Client: My target is a bacterial GDSL-family lipase/acylhydrolase, possibly one domain of it, and the site is a surface made mostly of loops.

The target sequence is: MKQIIAFGDSNTWGLNPVLRNRYPEDVRWTGLLRKKLSRNGFELVEEGLCGRTTVFDDPDRSGLKGEEAITGILSRNSRSFAVIIMLGTNDCKTVFGATAEEIGKGLERCLDRFESEISPEHILVIAPVELGEDVWKPEKDPAFSRKSVRVSAELKTVYSKIAGKRGHLFLAAADYVSPSRFDDEHINAEGHSVLAEAVYRTLTDSFLQTG

My starting minibinder, of 75 residues, is: SKGLTGAERARNLKIMEEQKKLATDKYGKAIAGTTQALADVPDSDVKEKARLTEIIVDLQKEMVVLLAVVIKAYS

A model of the two together, with the target as the first chain:
Amino acid sequence: MKQIIAFGDSNTWGLNPVLRNRYPEDVRWTGLLRKKLSRNGFELVEEGLCGRTTVFDDPDRSGLKGEEAITGILSRNSRSFAVIIMLGTNDCKTVFGATAEEIGKGLERCLDRFESEISPEHILVIAPVELGEDVWKPEKDPAFSRKSVRVSAELKTVYSKIAGKRGHLFLAAADYVSPSRFDDEHINAEGHSVLAEAVYRTLTDSFLQTG
Amino acid sequence: SKGLTGAERARNLKIMEEQKKLATDKYGKAIAGTTQALADVPDSDVKEKARLTEIIVDLQKEMVVLLAVVIKAYS
């Protein structure tokens, strides 16, 4: 069975903004997508990690740089047909001071790694959801700032151009879902369902064969 | 629960009740806190009242979805 890797952060891992645990497989978008893809003869490998960035080294937590994880993931999944990458939200944190352009360069380093083993037309770039306007508030996630909200909103345009130049598929998650208004950061159950359908449709309009 | 032993059914029931309680406790606290915040917003701040009302509705819907998923998974 052909494998598709879903690579990302807490919104790919399926963090529940209220319970702070993992949404069940029947709720999180990667689990829902796995069920849909089984009809097409594909298996989905989940590679979400809470806090993952493209290239930025979190001063408080090791192992979060996406570019450094990809070689090991590909080694463990050496026959992967495709990858879905949704990453860049954590790059918007105040501590990194990154512009949307710099985050786009970070995305490109991750894409360079995936392109070593996966055809460009089998890579789906998802521009992540935009951070909610109040995410920076003390009761939510003050690792982000008002600037983080603006930078997150700019990723759609930056990522669309990168994907176009590289011959990748593209989806802007913000065209379909917003984060839960409860924490302004993480996708809720309804949003996970909507995202799973949007991703599945993008894949079926491209490299998935219905039969 | 076709094919499950009595011990497996008992374990599933325990997990189901624990997950139901976690969801109702946590979502209940979130709803109560947001409801209190809504009560504290001046009537003139229509945008903030609408925002908090939407959060309450979303939390209620989420809790129903999660309870249904938990019941299906362990019953």
């Amino acid at each position: 069975m052909k494998q598709i890797i879903a690579f990302g952060d807490s919104n790919t891992w399926g963090l529940n903004p209220v319970l702070r645990n993992r949404y069940p497989e029947d709720v999180r978008w990667t689990g829902l997508l796995r069920k849909k893809l089984s009809r097409n003869g594909f298996e989905l490998v989940e590679e979400g990690l809470c806090g993952r960035t493209t290239v930025f080294d979190d001063p408080d937590r090791s192992g979060l740089k996406g570019e450094e994880a990809i070689t090991g993931i590909l080694s463990r999944n050496s026959r992967s047909f495709a990858v879905i990458i949704m990453l860049g939200t954590n790059d918007c944190k105040t501590v990194f001071g990154a512009t949307a352009e710099e985050i786009g360069k970070g995305l490109e380093r991750c894409l360079d790694r995936f392109e070593s083993e996966i055809s460009p037309e089998h890579i789906l770039v998802i521009a992540p959801v935009e951070l909610g306007e109040d995410v920076w508030k003390p009761e939510k996630d003050p690792a982000f700032s008002r600037k983080s909200v603006r930078v997150s909103a700019e990723l759609k345009t930056v990522y669309s151009k990168i994907a176009g130049k590289r011959g990748h598929l593209f989806l802007a998650a913000a065209d379909y879902v917003s984060p839960s208004r409860f924490d302004d950061e993480h996708i809720n159950a309804e949003g996970h369902s909507v995202l799973a359908e949007a991703v599945y449709r993008t894949l079926t309009d491209s490299f998935l064969q219905t039969g | 629960s076709k094919g499950l032993t009595g011990a497996e059914r008992a374990r599933n029931l325990k997990i189901m009740e624990e997950q139901k309680k976690l969801a109702t406790d946590k979502y209940g606290k979130a709803i109560a806190g947001t409801t209190q915040a809504l009560a504290d917003v001046p009537d003139s701040d229509v945008k903030e009242k609408a925002r908090l009302t939407e959060i309450i509705v979303d939390l209620q819907k989420e809790m129903v979805v999660l309870l249904a998923v938990v019941i299906k998974a362990y019953s």

Consultant: Two binder helices lie against those loops. Every structure and effect here is predicted, and none rests on a binding measurement. Each variant is compared with the parent sequence, the best design so far, and all replacements are in the binder.

Client: What about A to S at position 30? This alanine in helix 1 rests against target F182.

Consultant: Predicted affinity is much lower. Serine still meets F182, but binder E62 loses target N188, while binder E54 gains packing against target R181. A hydroxyl is probably costly to shield from water against an aromatic ring.

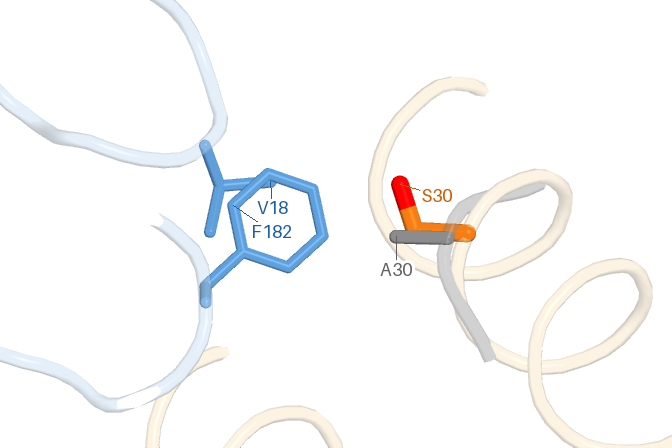
A to S at position 30 near target V18 and F182, with the old side chain gray, the new one orange and target residues blue. Only one of the repeated predictions is pictured each time, with dashes for its possible hydrogen bonds; a bond that most other predictions lack is treated as absent in the text.

Client: In helix 2, consider L to V at position 59, E to R at position 62 and L to M at position 66. L59 touches target F182, L66 touches target Y23, and E62 hydrogen-bonds to target Y23 and the A189 backbone.

Consultant: This is a far poorer predicted binder, with no reliable placement on the target. Reversing the charge at 62 may break those hydrogen bonds, though any of the three could contribute.

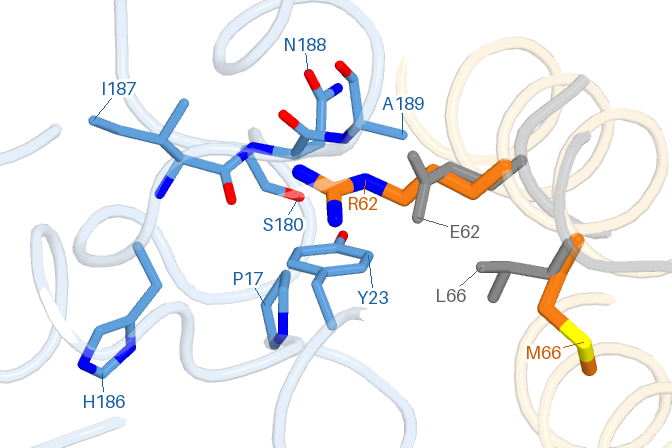
E to R at position 62 and L to M at position 66, overlaid on the parent pose near target Y23, N188 and A189.

Client: And K to E at position 47, where the lysine has no lasting target contact?

Consultant: That is predicted to destabilize the complex. Glutamate finds no partner either, and binder E62 loses target N188. The local contacts don't explain why.

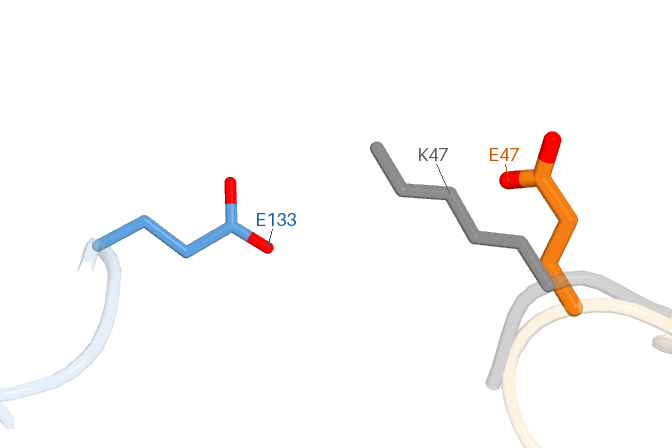
K to E at position 47, with target E133.

Client: Take K to L at position 20, K to F at position 26 and V to A at position 41. Only K26 consistently meets the target, at L19.

Consultant: Predicted affinity is far lower. F26 keeps that contact and the other two still make none, while binder L66 loses target Y23. No single replacement can be blamed.

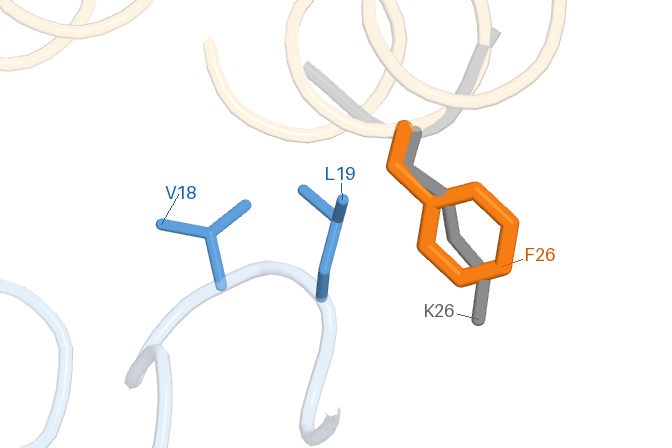
K to F at position 26, beside target V18 and L19.

Client: What of L to V at position 22, K to L at position 26 and E to Q at position 62? L22 grazes target L19 and N21, K26 leans on L19, and E62 makes its hydrogen bonds.

Consultant: The variant is a much poorer predicted binder, and its position on the target is uncertain. Glutamine keeps glutamate's shape, so charge may matter at 62, but the accompanying replacements cloud that inference.

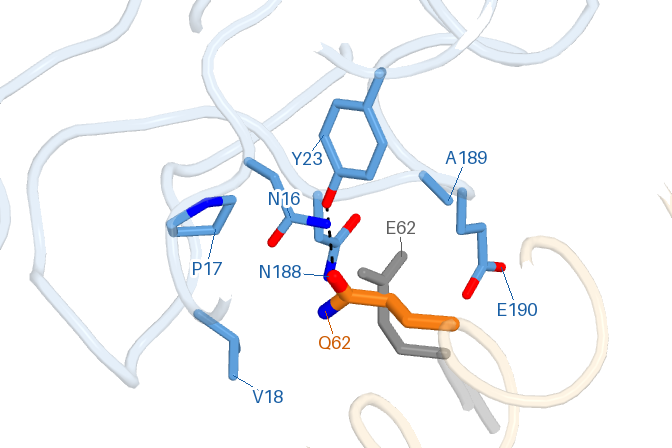
E to Q at position 62, near target Y23, N188 and A189.

Client: How about R to K at position 51? The arginine lies against target R181 and near target K140, both positive like itself.

Consultant: Predicted affinity is higher, and this becomes the parent sequence. Lysine remains against R181 but forms salt bridges with target E133 and D134. Its compact charged tip probably fits that acidic pair better, offsetting the repulsion.

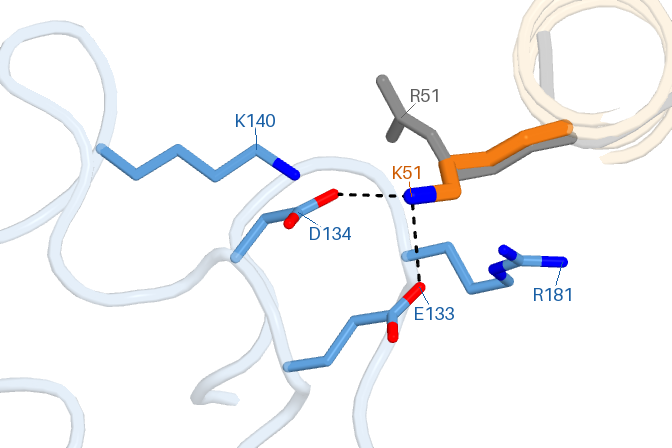
R to K at position 51, among target E133, D134, K140 and R181.

Client: With K51 in place, what does A to S at position 30 do? The alanine still sits on target F182.

Consultant: It is again predicted to destabilize the complex greatly. Serine keeps the contact and nothing else is lost, which strengthens the inference that this spot needs a nonpolar group.

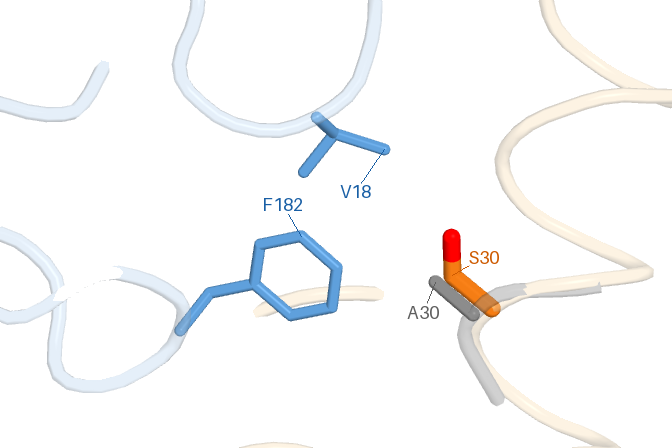
A to S at position 30, beside target V18 and F182.

Client: Consider K to S at position 26, Y to W at position 27 and E to V at position 62. K26 touches target L19, Y27 hydrogen-bonds to target N16 and covers V18 and L19, and E62 bonds to target Y23 and A189.

Consultant: Predicted affinity is much lower, and no dependable bound arrangement emerges. Valine cannot make glutamate's hydrogen bonds, and tryptophan lacks tyrosine's hydroxyl, so both helices may lose anchors.

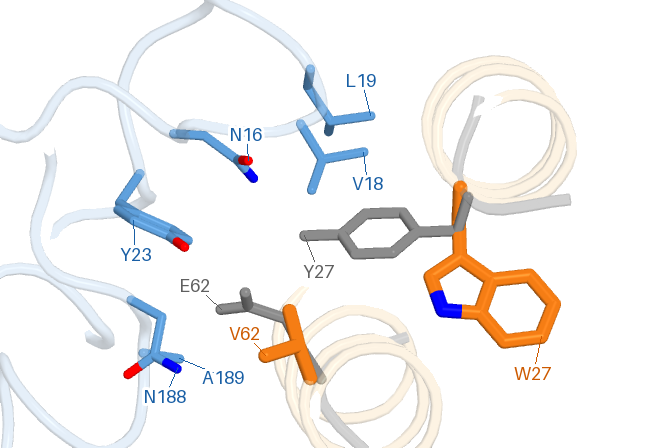
Y to W at position 27 and E to V at position 62, overlaid on the parent pose near target N16, L19, Y23 and A189.

Client: And A to Q at position 73? The alanine makes no regular contact.

Consultant: Predicted affinity is essentially unchanged, so the parent sequence stays. Glutamine only brushes target P24, apparently too lightly to matter.

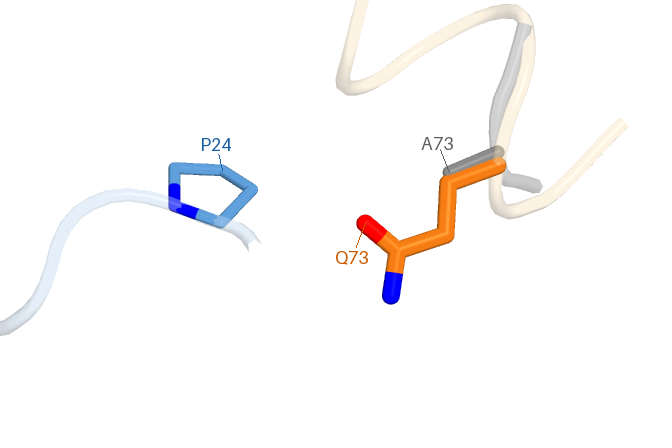
A to Q at position 73, near target P24.

Client: What about A to F at position 23, K to F at position 51 and L to K at position 59? A23 skims target L19, K51 pairs with target E133 and D134, and L59 meets target F182.

Consultant: That gives a far poorer predicted binder, which cannot be placed with confidence. Likely costs include losing the salt bridges and putting a charge against F182, and bulk at 23 may add to them.

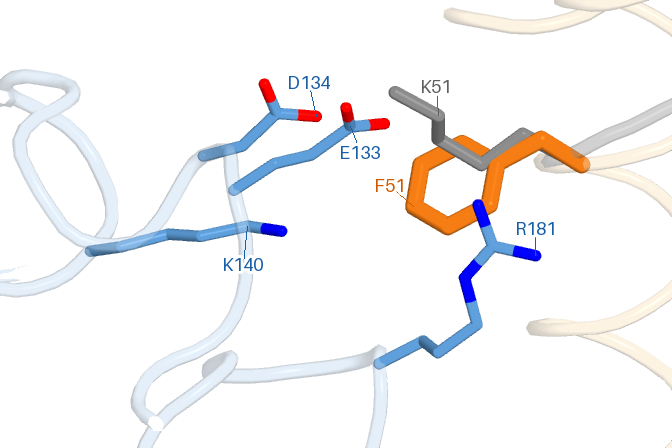
K to F at position 51, overlaid on the parent pose near target E133, D134, K140 and R181.

Client: Take L to F at position 22, K to F at position 26 and V to Q at position 69. L22 and K26 border target L19, while V69 rests on target P24 and V27.

Consultant: Together they are predicted to destabilize the complex severely, leaving its geometry unresolved. Two rings might crowd the loop around L19, and glutamine may suit valine's nonpolar patch poorly.

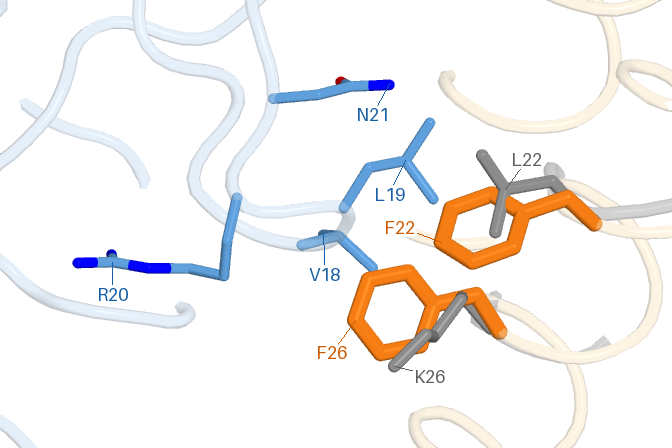
L to F at position 22 and K to F at position 26, overlaid on the parent pose near target V18, L19, R20 and N21.

Client: How about K to Q at position 26, I to V at position 55 and V to H at position 69? On the target, K26 meets L19, I55 meets R181 and F182, and V69 meets P24 and V27.

Consultant: Predicted affinity is lower. Q26 and V55 keep those partners, while H69 trades V27 for a hydrogen bond to target D26. That bond may not repay the reduced nonpolar packing.

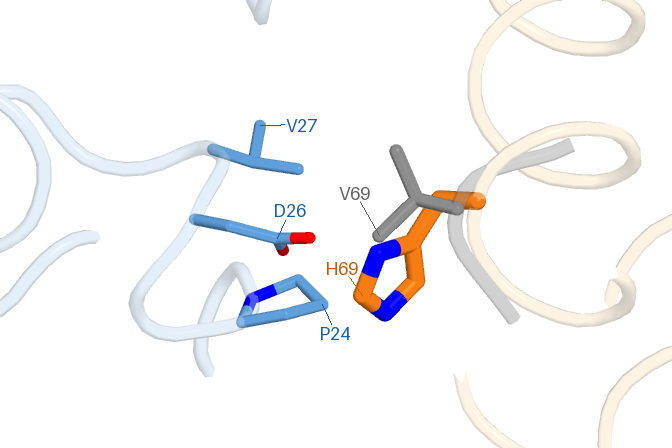
V to H at position 69, with target P24, D26 and V27.

Client: What does A to K at position 23 do? The alanine just reaches target L19.

Consultant: It makes a much poorer predicted binder. Lysine finds no stable partner, binder K51 stops packing against target R181, and binder L59 gains target V18. A long side chain here may disturb how the helices sit.

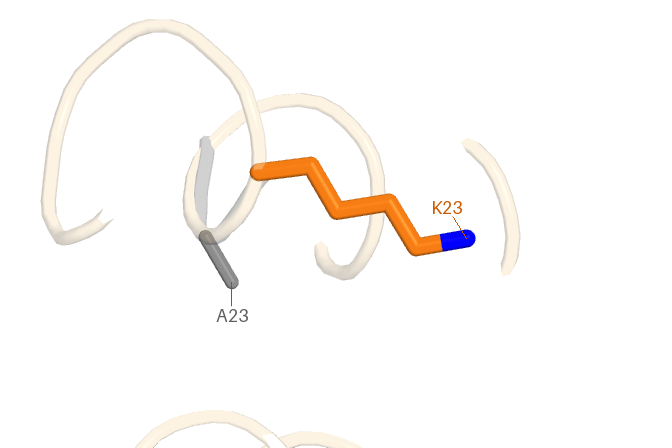
A to K at position 23, with the parent binder overlaid on the new pose and no target residue near enough to draw.

Client: Consider K to R at position 26, Q to K at position 36 and I to T at position 55. K26 touches target L19, Q36 has no steady partner, and I55 touches target R181 and F182.

Consultant: Predicted affinity is about the same, and the parent sequence stands. The packing partners remain, and R26 adds a hydrogen bond to the L19 backbone. Either each replacement is tolerated or their effects cancel.

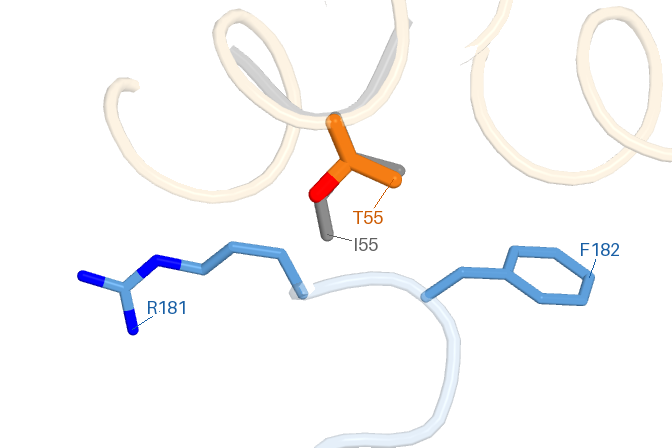
I to T at position 55, beside target R181 and F182.

Client: And L to W at position 59, where leucine lies against target F182?

Consultant: The variant is a poorer predicted binder. Tryptophan reaches target R181 as well, but the binder shifts. Its Y27 loses target N16 and L19, and its K26 moves from L19 to target V18 and F182. The large ring probably forces a less favorable fit.

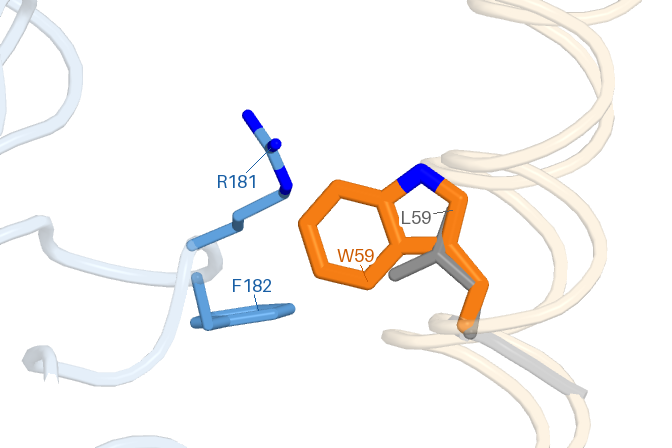
L to W at position 59 near target R181 and F182, with the parent binder overlaid on the new pose.

Client: What of L to F at position 22, L to Q at position 59 and V to A at position 65? L22 grazes target L19 and N21, L59 meets target F182, and V65 brushes target A189.

Consultant: Predicted affinity is far lower. F22 settles against L19, Q59 stays on F182, and A65 falls out of contact. A polar amide against F182 is a plausible cause, though it is not isolated.

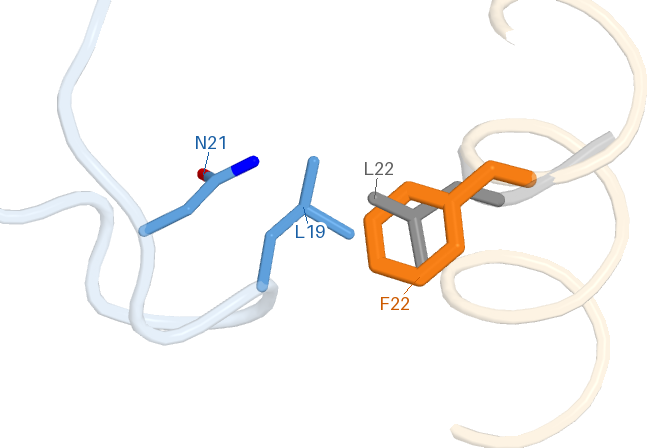
L to F at position 22, near target L19 and N21.

Client: Take L to R at position 13, A to E at position 37 and A to Q at position 73. None of the old residues holds a target contact.

Consultant: These are predicted to stabilize the complex, and all three are kept. E37 forms a salt bridge with target K137, Q73 rests on target P24, and R13 has no steady partner. The binder shifts, so its Q19 hydrogen-bonds to target N21, its K26 leaves target L19 to bond with the V18 backbone, and its Y27 loses target N16 and L19. Since Q73 alone makes little difference, the salt bridge is a likely contributor, but the credit belongs to the set.

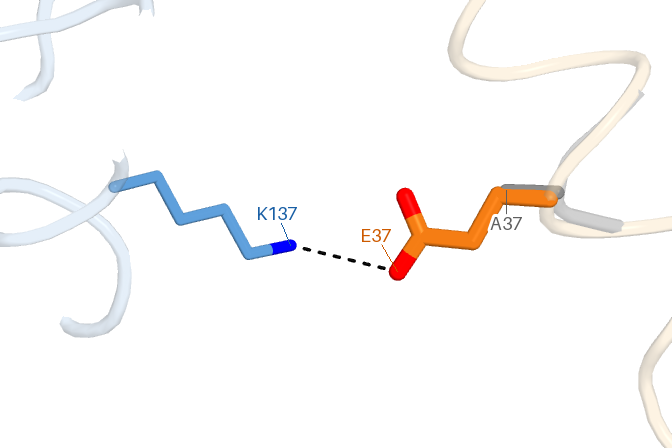
A to E at position 37 near target K137, with the parent binder overlaid on the new pose.

Client: Which design is best overall?

Consultant: That one, carrying R13, E37, K51 and Q73. It is a far better predicted binder than the start, with a confidently modelled interface.

Its sequence is: SKGLTGAERARNRKIMEEQKKLATDKYGKAIAGTTQELADVPDSDVKEKAKLTEIIVDLQKEMVVLLAVVIKQYS

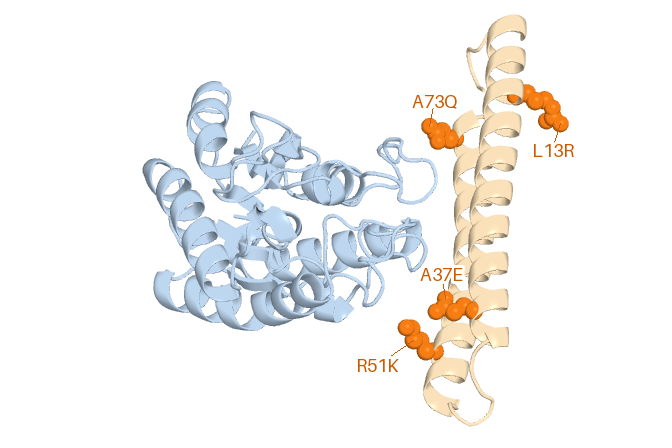
The whole final complex, with the target pale blue, the binder pale orange and side chains that differ from the start as orange spheres.

Client: So what does this target want from a binder?

Consultant: The predictions favor a nonpolar center, with binder Y27, A30 and L59 around target F182, and binder L22 and L66 against the target's V18 and L19 loop. Around it they favor complementary charges: binder K51 with target E133 and D134, binder E37 with target K137, and binder K72 with target D26, though no variant tests K72. Binder E62 supplies hydrogen bonds, finally to target S180 and N188, and binder V69 covers target V27. Both seem worth keeping, although neither is replaced alone.

The predictions disfavor a hydroxyl at 30, lysine at 23, glutamate at 47 and tryptophan at 59. Combined replacements also argue, less directly, against polar side chains at 59 and against giving up the acid at 62.